Designing a minibinder against a tripartite tricarboxylate transporter substrate binding protein

A surface that mixes hydrophobic side chains, exposed backbone and charges of both signs poses a chemical problem: a binder must cover the nonpolar parts while compensating the polar groups it strips of water. Here that surface belongs to a tripartite tricarboxylate transporter substrate binding protein from Pseudomonadota.

Target sequence: MNRSAILLGALLASGASVTWAQSSYPSHPITLIVPFAAGSGTDIGARVLAKDMSDILKAPVIVENKPGANGALGSATAARAKPDGYTLLVGSATTNAVNFSFFPSKLGYEPKSFDVVAGVGTSPISLYIGTSAKWRNLADLLAYGKAHPGQLRCGSGNSVTQVSCELFYKLTGIDATTIPYKSNPQSLTDLAGGHIDFAFSDASVAKTFLDTKKISPIAVAAPKRYPATPEVPTFVEQGVAGLEVTAWTAVFAPTGTPAPVIQKLHAAVLKSSHSPESVQLRASSGTQPLELNREESSHFVKEEIKRWEAYVKSSGVKPE

Starting binder: MSYGDVKGYTPEDLRIELFVEPFSDSSLDRYAARHGDDPRLRRRFNRSRARRQMIREILREHDA

The predicted pose of the binder on its target:
Amino acid sequence: MNRSAILLGALLASGASVTWAQSSYPSHPITLIVPFAAGSGTDIGARVLAKDMSDILKAPVIVENKPGANGALGSATAARAKPDGYTLLVGSATTNAVNFSFFPSKLGYEPKSFDVVAGVGTSPISLYIGTSAKWRNLADLLAYGKAHPGQLRCGSGNSVTQVSCELFYKLTGIDATTIPYKSNPQSLTDLAGGHIDFAFSDASVAKTFLDTKKISPIAVAAPKRYPATPEVPTFVEQGVAGLEVTAWTAVFAPTGTPAPVIQKLHAAVLKSSHSPESVQLRASSGTQPLELNREESSHFVKEEIKRWEAYVKSSGVKPE
Amino acid sequence: MSYGDVKGYTPEDLRIELFVEPFSDSSLDRYAARHGDDPRLRRRFNRSRARRQMIREILREHDA
């Protein structure tokens, strides 16, 4: 075989390899890293998303829970992954906003580690009490806390809810202790059992405890009441201004993921928000879709980083 | 503490866990100072302390 035929063979092999990779995405399973435990708010949404994406993309989409360190372990793992569309992060306000200010170093990832693929959803954050508690509402809780400094315990399952606890103390003047948990479900289990006195959590996690009447919401950390819980007043309505937080989730890809792959993933995530399973999740938990185009998604995350930086500063909470 | 608790984690992952984990010795001490000795919380913190100790030993051996 002459030298020209060898060169042509090499070019064809390279061209075939490139064409195969682009035309065949996805050609094997996609992993969604969920940086919190099974049953967390992030996990609940991610499992619906994985099923829908699998149907839409015609490839398995597998949830891998990698909890620990306020979601930093799973997030850092995803940040190190190949930027090829096969390892993605289901990120949140915790991992992709709060953590950058709450832990200014040693996270193992940074904002530029990811491109935003698409928003998934938002979930209300509320303050909960146990149904067997001595206090029945926010006013009772605040009166007790002021009369008994240092006695009350606030449960937190991530940096969002930890900052929410600490910001609540700053804004109300109560002297209480934040009890950290590895997840919001673990925090709400102890709240329901009477081992802590109140907790911040998202509505999707709280649903089972509410359905079994183990906990009650006493304030919504939003500018307006949620349509799904119209009887629960906001903090502002109850005289506590400045405590407005939203749990949200989005899909992130490692920086350097090719634009055609990002576009395919973006379309799949947006289509999932209209699936029967997504509609059912919203109806049962009061979550809302976060349907933003790619530019809007990037802007939303950047604004959330700034917002949470301000909350961390005003709360006075410091990393350990 | 079981070896399985660290399976599938890199040394970098374990360093992140040591610095970002939600329980610390100082957290237990602050709780005990304000709330007395809570046996349920003490057991949780003792498990966390044991895990941190195991991670430090693993990292020492890796870095040696």

The binder has 64 residues, and every target residue named below carries a higher number. Binder helix 1 lies against the target's L73, F103 and L107, helix 2 meets D175, T177 and E320, and helix 3 reaches P180 and D190. All structures and effects on binding come from computation, not experiment.

(1) When I16Y and V20Y are applied, contact with the target is predicted to weaken. In helix 1, I16 rests against the target's L73, L107 and G108, and V20 against A69 and F103. The mutant cannot be placed reliably, perhaps because the tyrosines crowd this patch. The starting design stays.

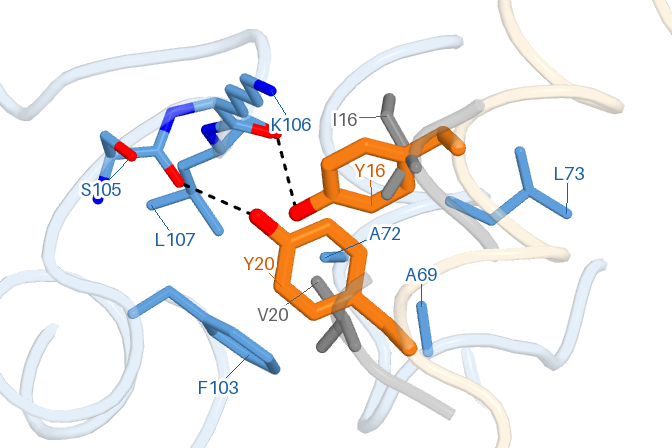
I16Y and V20Y near target A69, L73, F103 and L107, with old side chains gray, new ones orange and target residues blue. Each close-up shows one of several predicted models, with close polar atoms joined by dashes; the description keeps to bonds found in a majority of the models.

(2) The V20A, R40H variant looks, in the model, like a better binder than the running best, and replaces it. A20 still touches the target's A69 and F103. In helix 3, H40 trades arginine's salt bridge with D190 for a hydrogen bond and packing, staying against H195. Smaller side chains may seat more easily, though neither replacement can be credited alone.

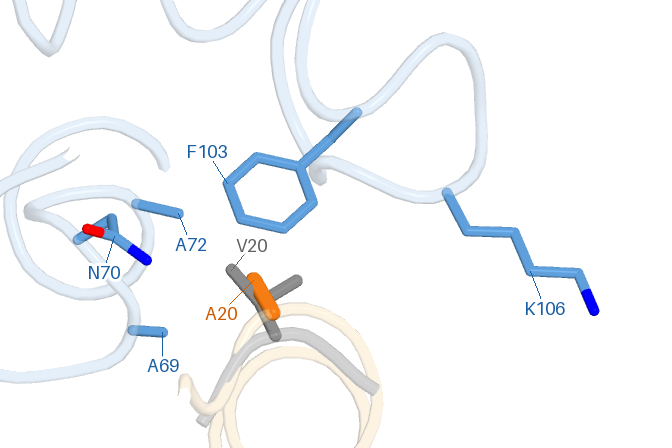
V20A beside target A69, N70 and F103.

(3) The combination of I16D, S24N and R44M within the binding region is predicted to strongly disfavor binding. Beforehand, I16 contacts the target's A72 and L107, loop residue S24 grazes E320, and R44 in helix 3 hydrogen-bonds to the P180 backbone. No dependable bound structure emerges afterwards. Burying aspartate in a nonpolar patch is a plausible cause.

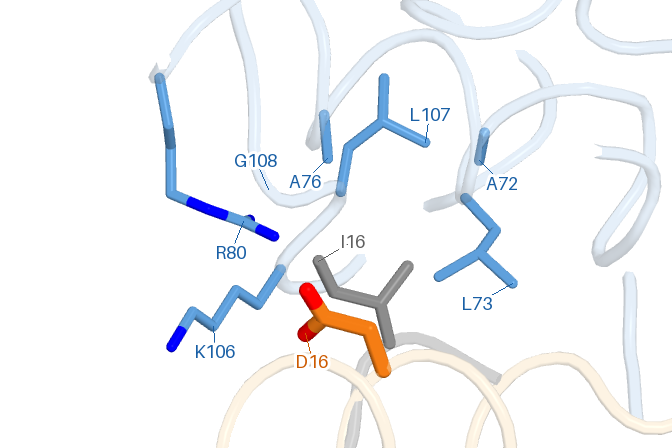
I16D among target A72, L73 and L107.

(4) By computation, D13V with F19L and R34K appears to compromise binding. In helix 1, V13 forfeits salt bridges to the target's K66 and R80, while L19 keeps F103 but loses S105 and K106. In helix 2, K34 touches G150 instead of pairing with D175 and hydrogen-bonding to T177. The lost polar bonds probably outweigh a new bridge from binder E17 to K182.

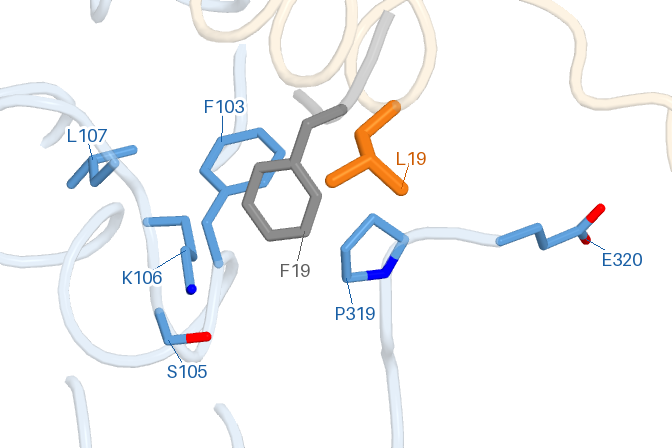
F19L near target F103, S105 and K106.

(5) With E12R, E17D and P22E, binding is expected to decrease relative to the running best. In helix 1, E12 only brushes the target's R80, whereas R12 presses a like charge against it; D17 settles on L73, which E17 skims. In the loop, E22 gives up proline's contact with P180, and neighboring F23 also leaves it. Repulsion and a shifted loop may both contribute.

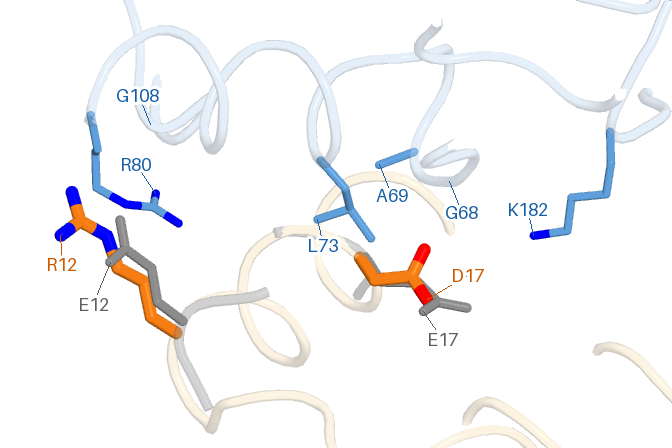
E17D and E12R with target A69, L73, R80 and K182.

(6) When Y31L and R44K are applied, modelled binding strengthens, and both are carried forward. K44 preserves arginine's hydrogen bond to the target's P180 backbone and its contact with Y181. In helix 2, L31 loses tyrosine's bond to the T178 backbone and only skims that strand, while binder F45 gains contact with I179. This repacking may help, but the contacts do not clearly explain the gain.

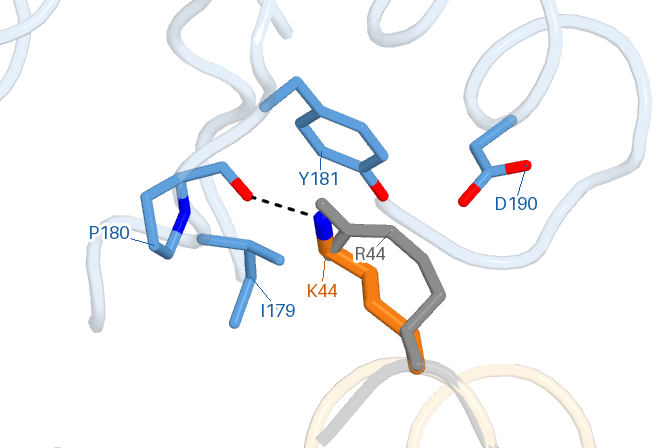
R44K beside target P180, Y181 and D190.

(7) The F19H, S27H, K44T mutant is predicted to be a worse binder than the running best. H19 retains the target's K106 but loses F103, S105 and L107, and T44 scarcely reaches P180 and Y181. In helix 2, H27 turns a marginal contact with E320 into a hydrogen bond. Reduced packing overall may be responsible, but no single cause is isolated.

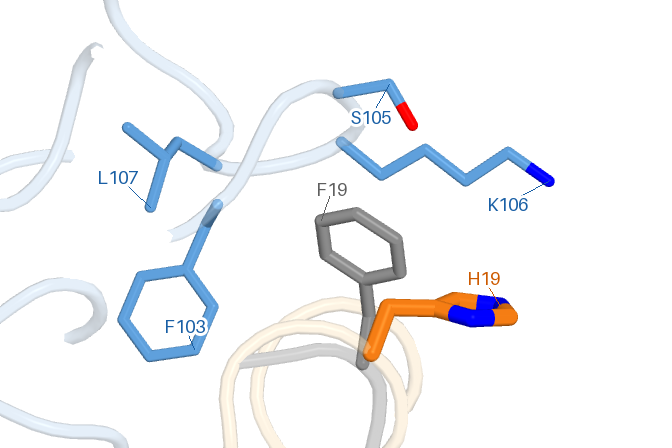
F19H near target F103, S105, K106 and L107.

(8) Together, E21G, F23Y and R60A favor binding in the model, giving a new running best. In the loop, Y23 keeps phenylalanine's contact with the target's P180 and adds a hydrogen bond to its backbone, plausibly through the new hydroxyl. G21 loses glutamate's bond to the A69 backbone but may let the loop relax. Position 60, in helix 3, has no lasting target contact in either form. The individual contributions remain unresolved.

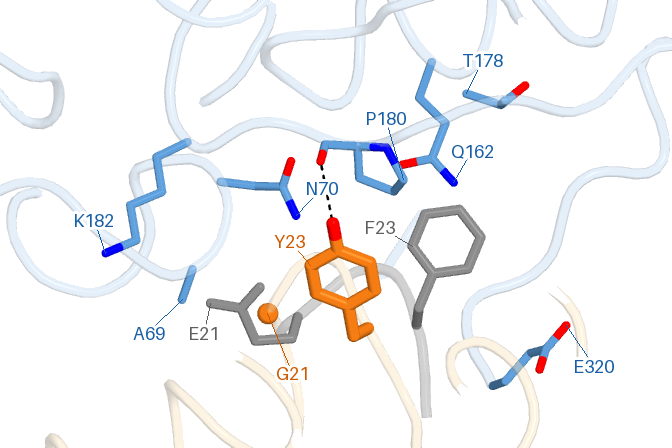
F23Y and E21G with target A69, N70 and P180.

(9) By computation, F19A with K44M appears to be neutral, and neither is kept. A19 holds only the target's K106, losing F103 and S105, while M44 stays against Y181 without bonding to P180. Unless the replacements offset each other, neither the ring nor that hydrogen bond seems essential, which cautions against blaming their loss alone for mutants 4 and 7.

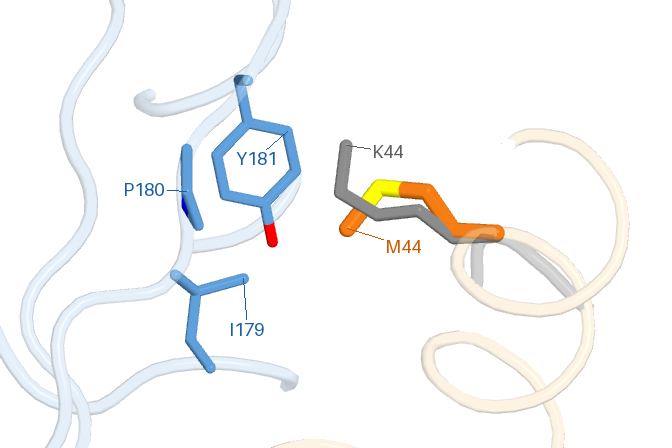
K44M beside target I179, P180 and Y181.

(10) With S24T and D38N, binding is expected to stay level with the running best, which stands. Threonine retains a hydroxyl and reproduces serine's hydrogen bond to the target's E320. Loop residue N38 loses aspartate's salt bridge with R153, suggesting that this pairing adds little.

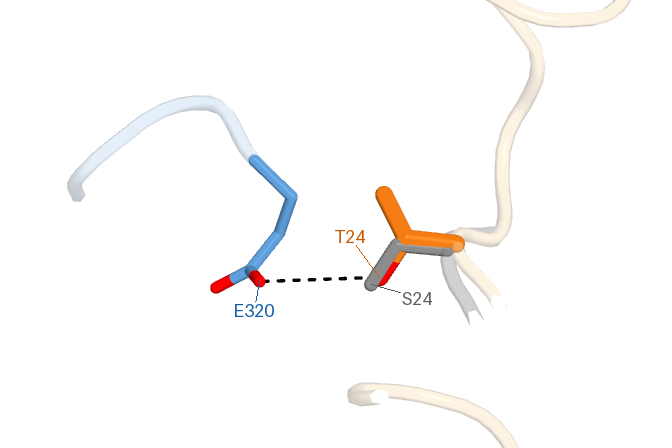
S24T next to target E320.

(11) When S24T and N46D are applied, predicted binding persists essentially unchanged, and neither is adopted. This time T24 touches the target's E320 without serine's hydrogen bond, so that bond also looks dispensable. Position 46, in helix 3, makes no stable target contact before or after.

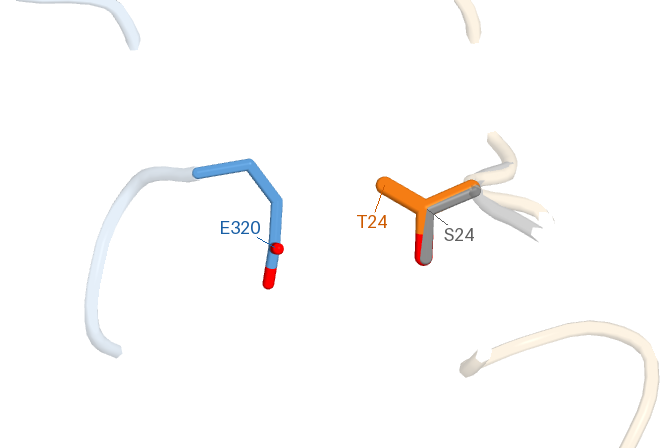
S24T and the target's E320.

(12) The P22L, L31A variant looks neither better nor worse in modelled binding, so the running best remains. L22 extends proline's contact with the target's P180 to Y181 and K182, while A31 retreats from an already loose contact with the strand. Binder Y23 loses its hydrogen bond, so gains and losses may cancel.

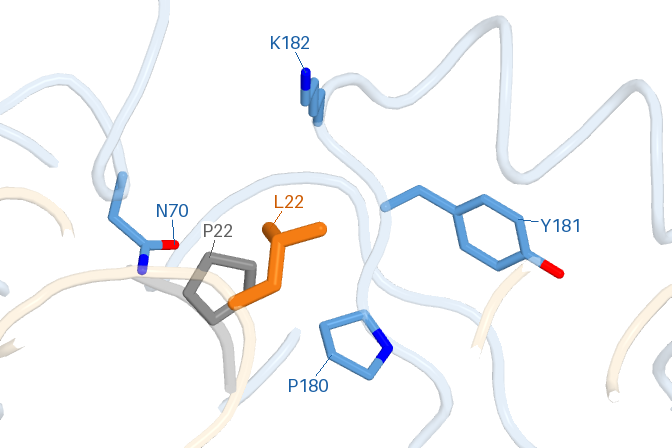
P22L near target P180, Y181 and K182.

(13) F19V with G21L is predicted to disfavor binding severely. V19 loses the target's F103 and only grazes S105 and K106, and L21 lacks even glycine's light touch on A69 and N70. The binder's D13 and A20 also lose their bonds to K66 and N70, respectively. Since alanine seems tolerated at 19, leucine may distort the loop, or β-branched valine may unsettle helix 1.

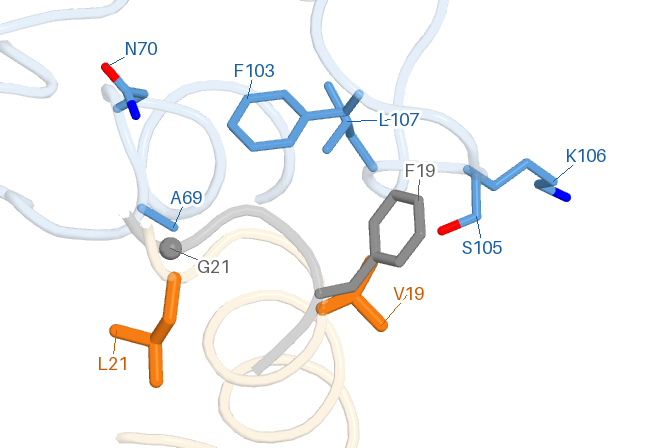
F19V and G21L with target A69, N70, F103 and K106.

(14) By computation, A20P with S27D appears to compromise binding greatly. P20 still touches the target's F103 but loses alanine's backbone hydrogen bond to N70, and proline may deform helix 1. D27 replaces a backbone hydrogen bond to E320 with a negative charge close to that glutamate. Either change could account for the drop.

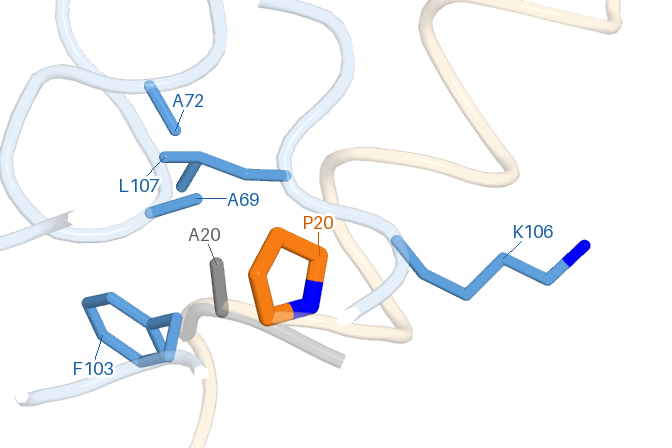
A20P among target A69, A72 and F103.

The best design overall is mutant 8, which carries V20A, E21G, F23Y, Y31L, R40H, R44K and R60A. Its interface is modelled with confidence, and it is predicted to bind far better than the start.

Final binder: MSYGDVKGYTPEDLRIELFAGPYSDSSLDRLAARHGDDPHLRRKFNRSRARRQMIREILAEHDA

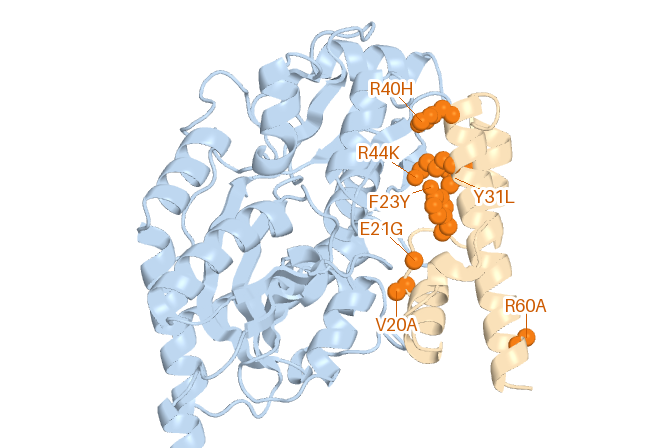
The final complex, with the target pale blue, the binder pale orange and side chains that differ from the start as orange spheres.

The predictions favor a binder whose helix 1 offers isoleucine at 16 to the target's L73 and L107, a small alanine at 20 to F103, and aspartate at 13 to K66 and R80. In the following loop they favor glycine at 21 with tyrosine at 23 against P180. Farther along, they favor arginine at 30 and 34 opposite E320 and D175, histidine at 40 beside D190, and a long side chain at 44 against Y181. Binder positions 19 and 31 seem not to need aromatic rings. Because the replacements come in groups, these preferences are inferences, as are the features to avoid: paired bulky rings at 16 and 20, an acid at 16, proline at 20, valine at 19 combined with leucine at 21, and like charges facing the target's R80 or E320.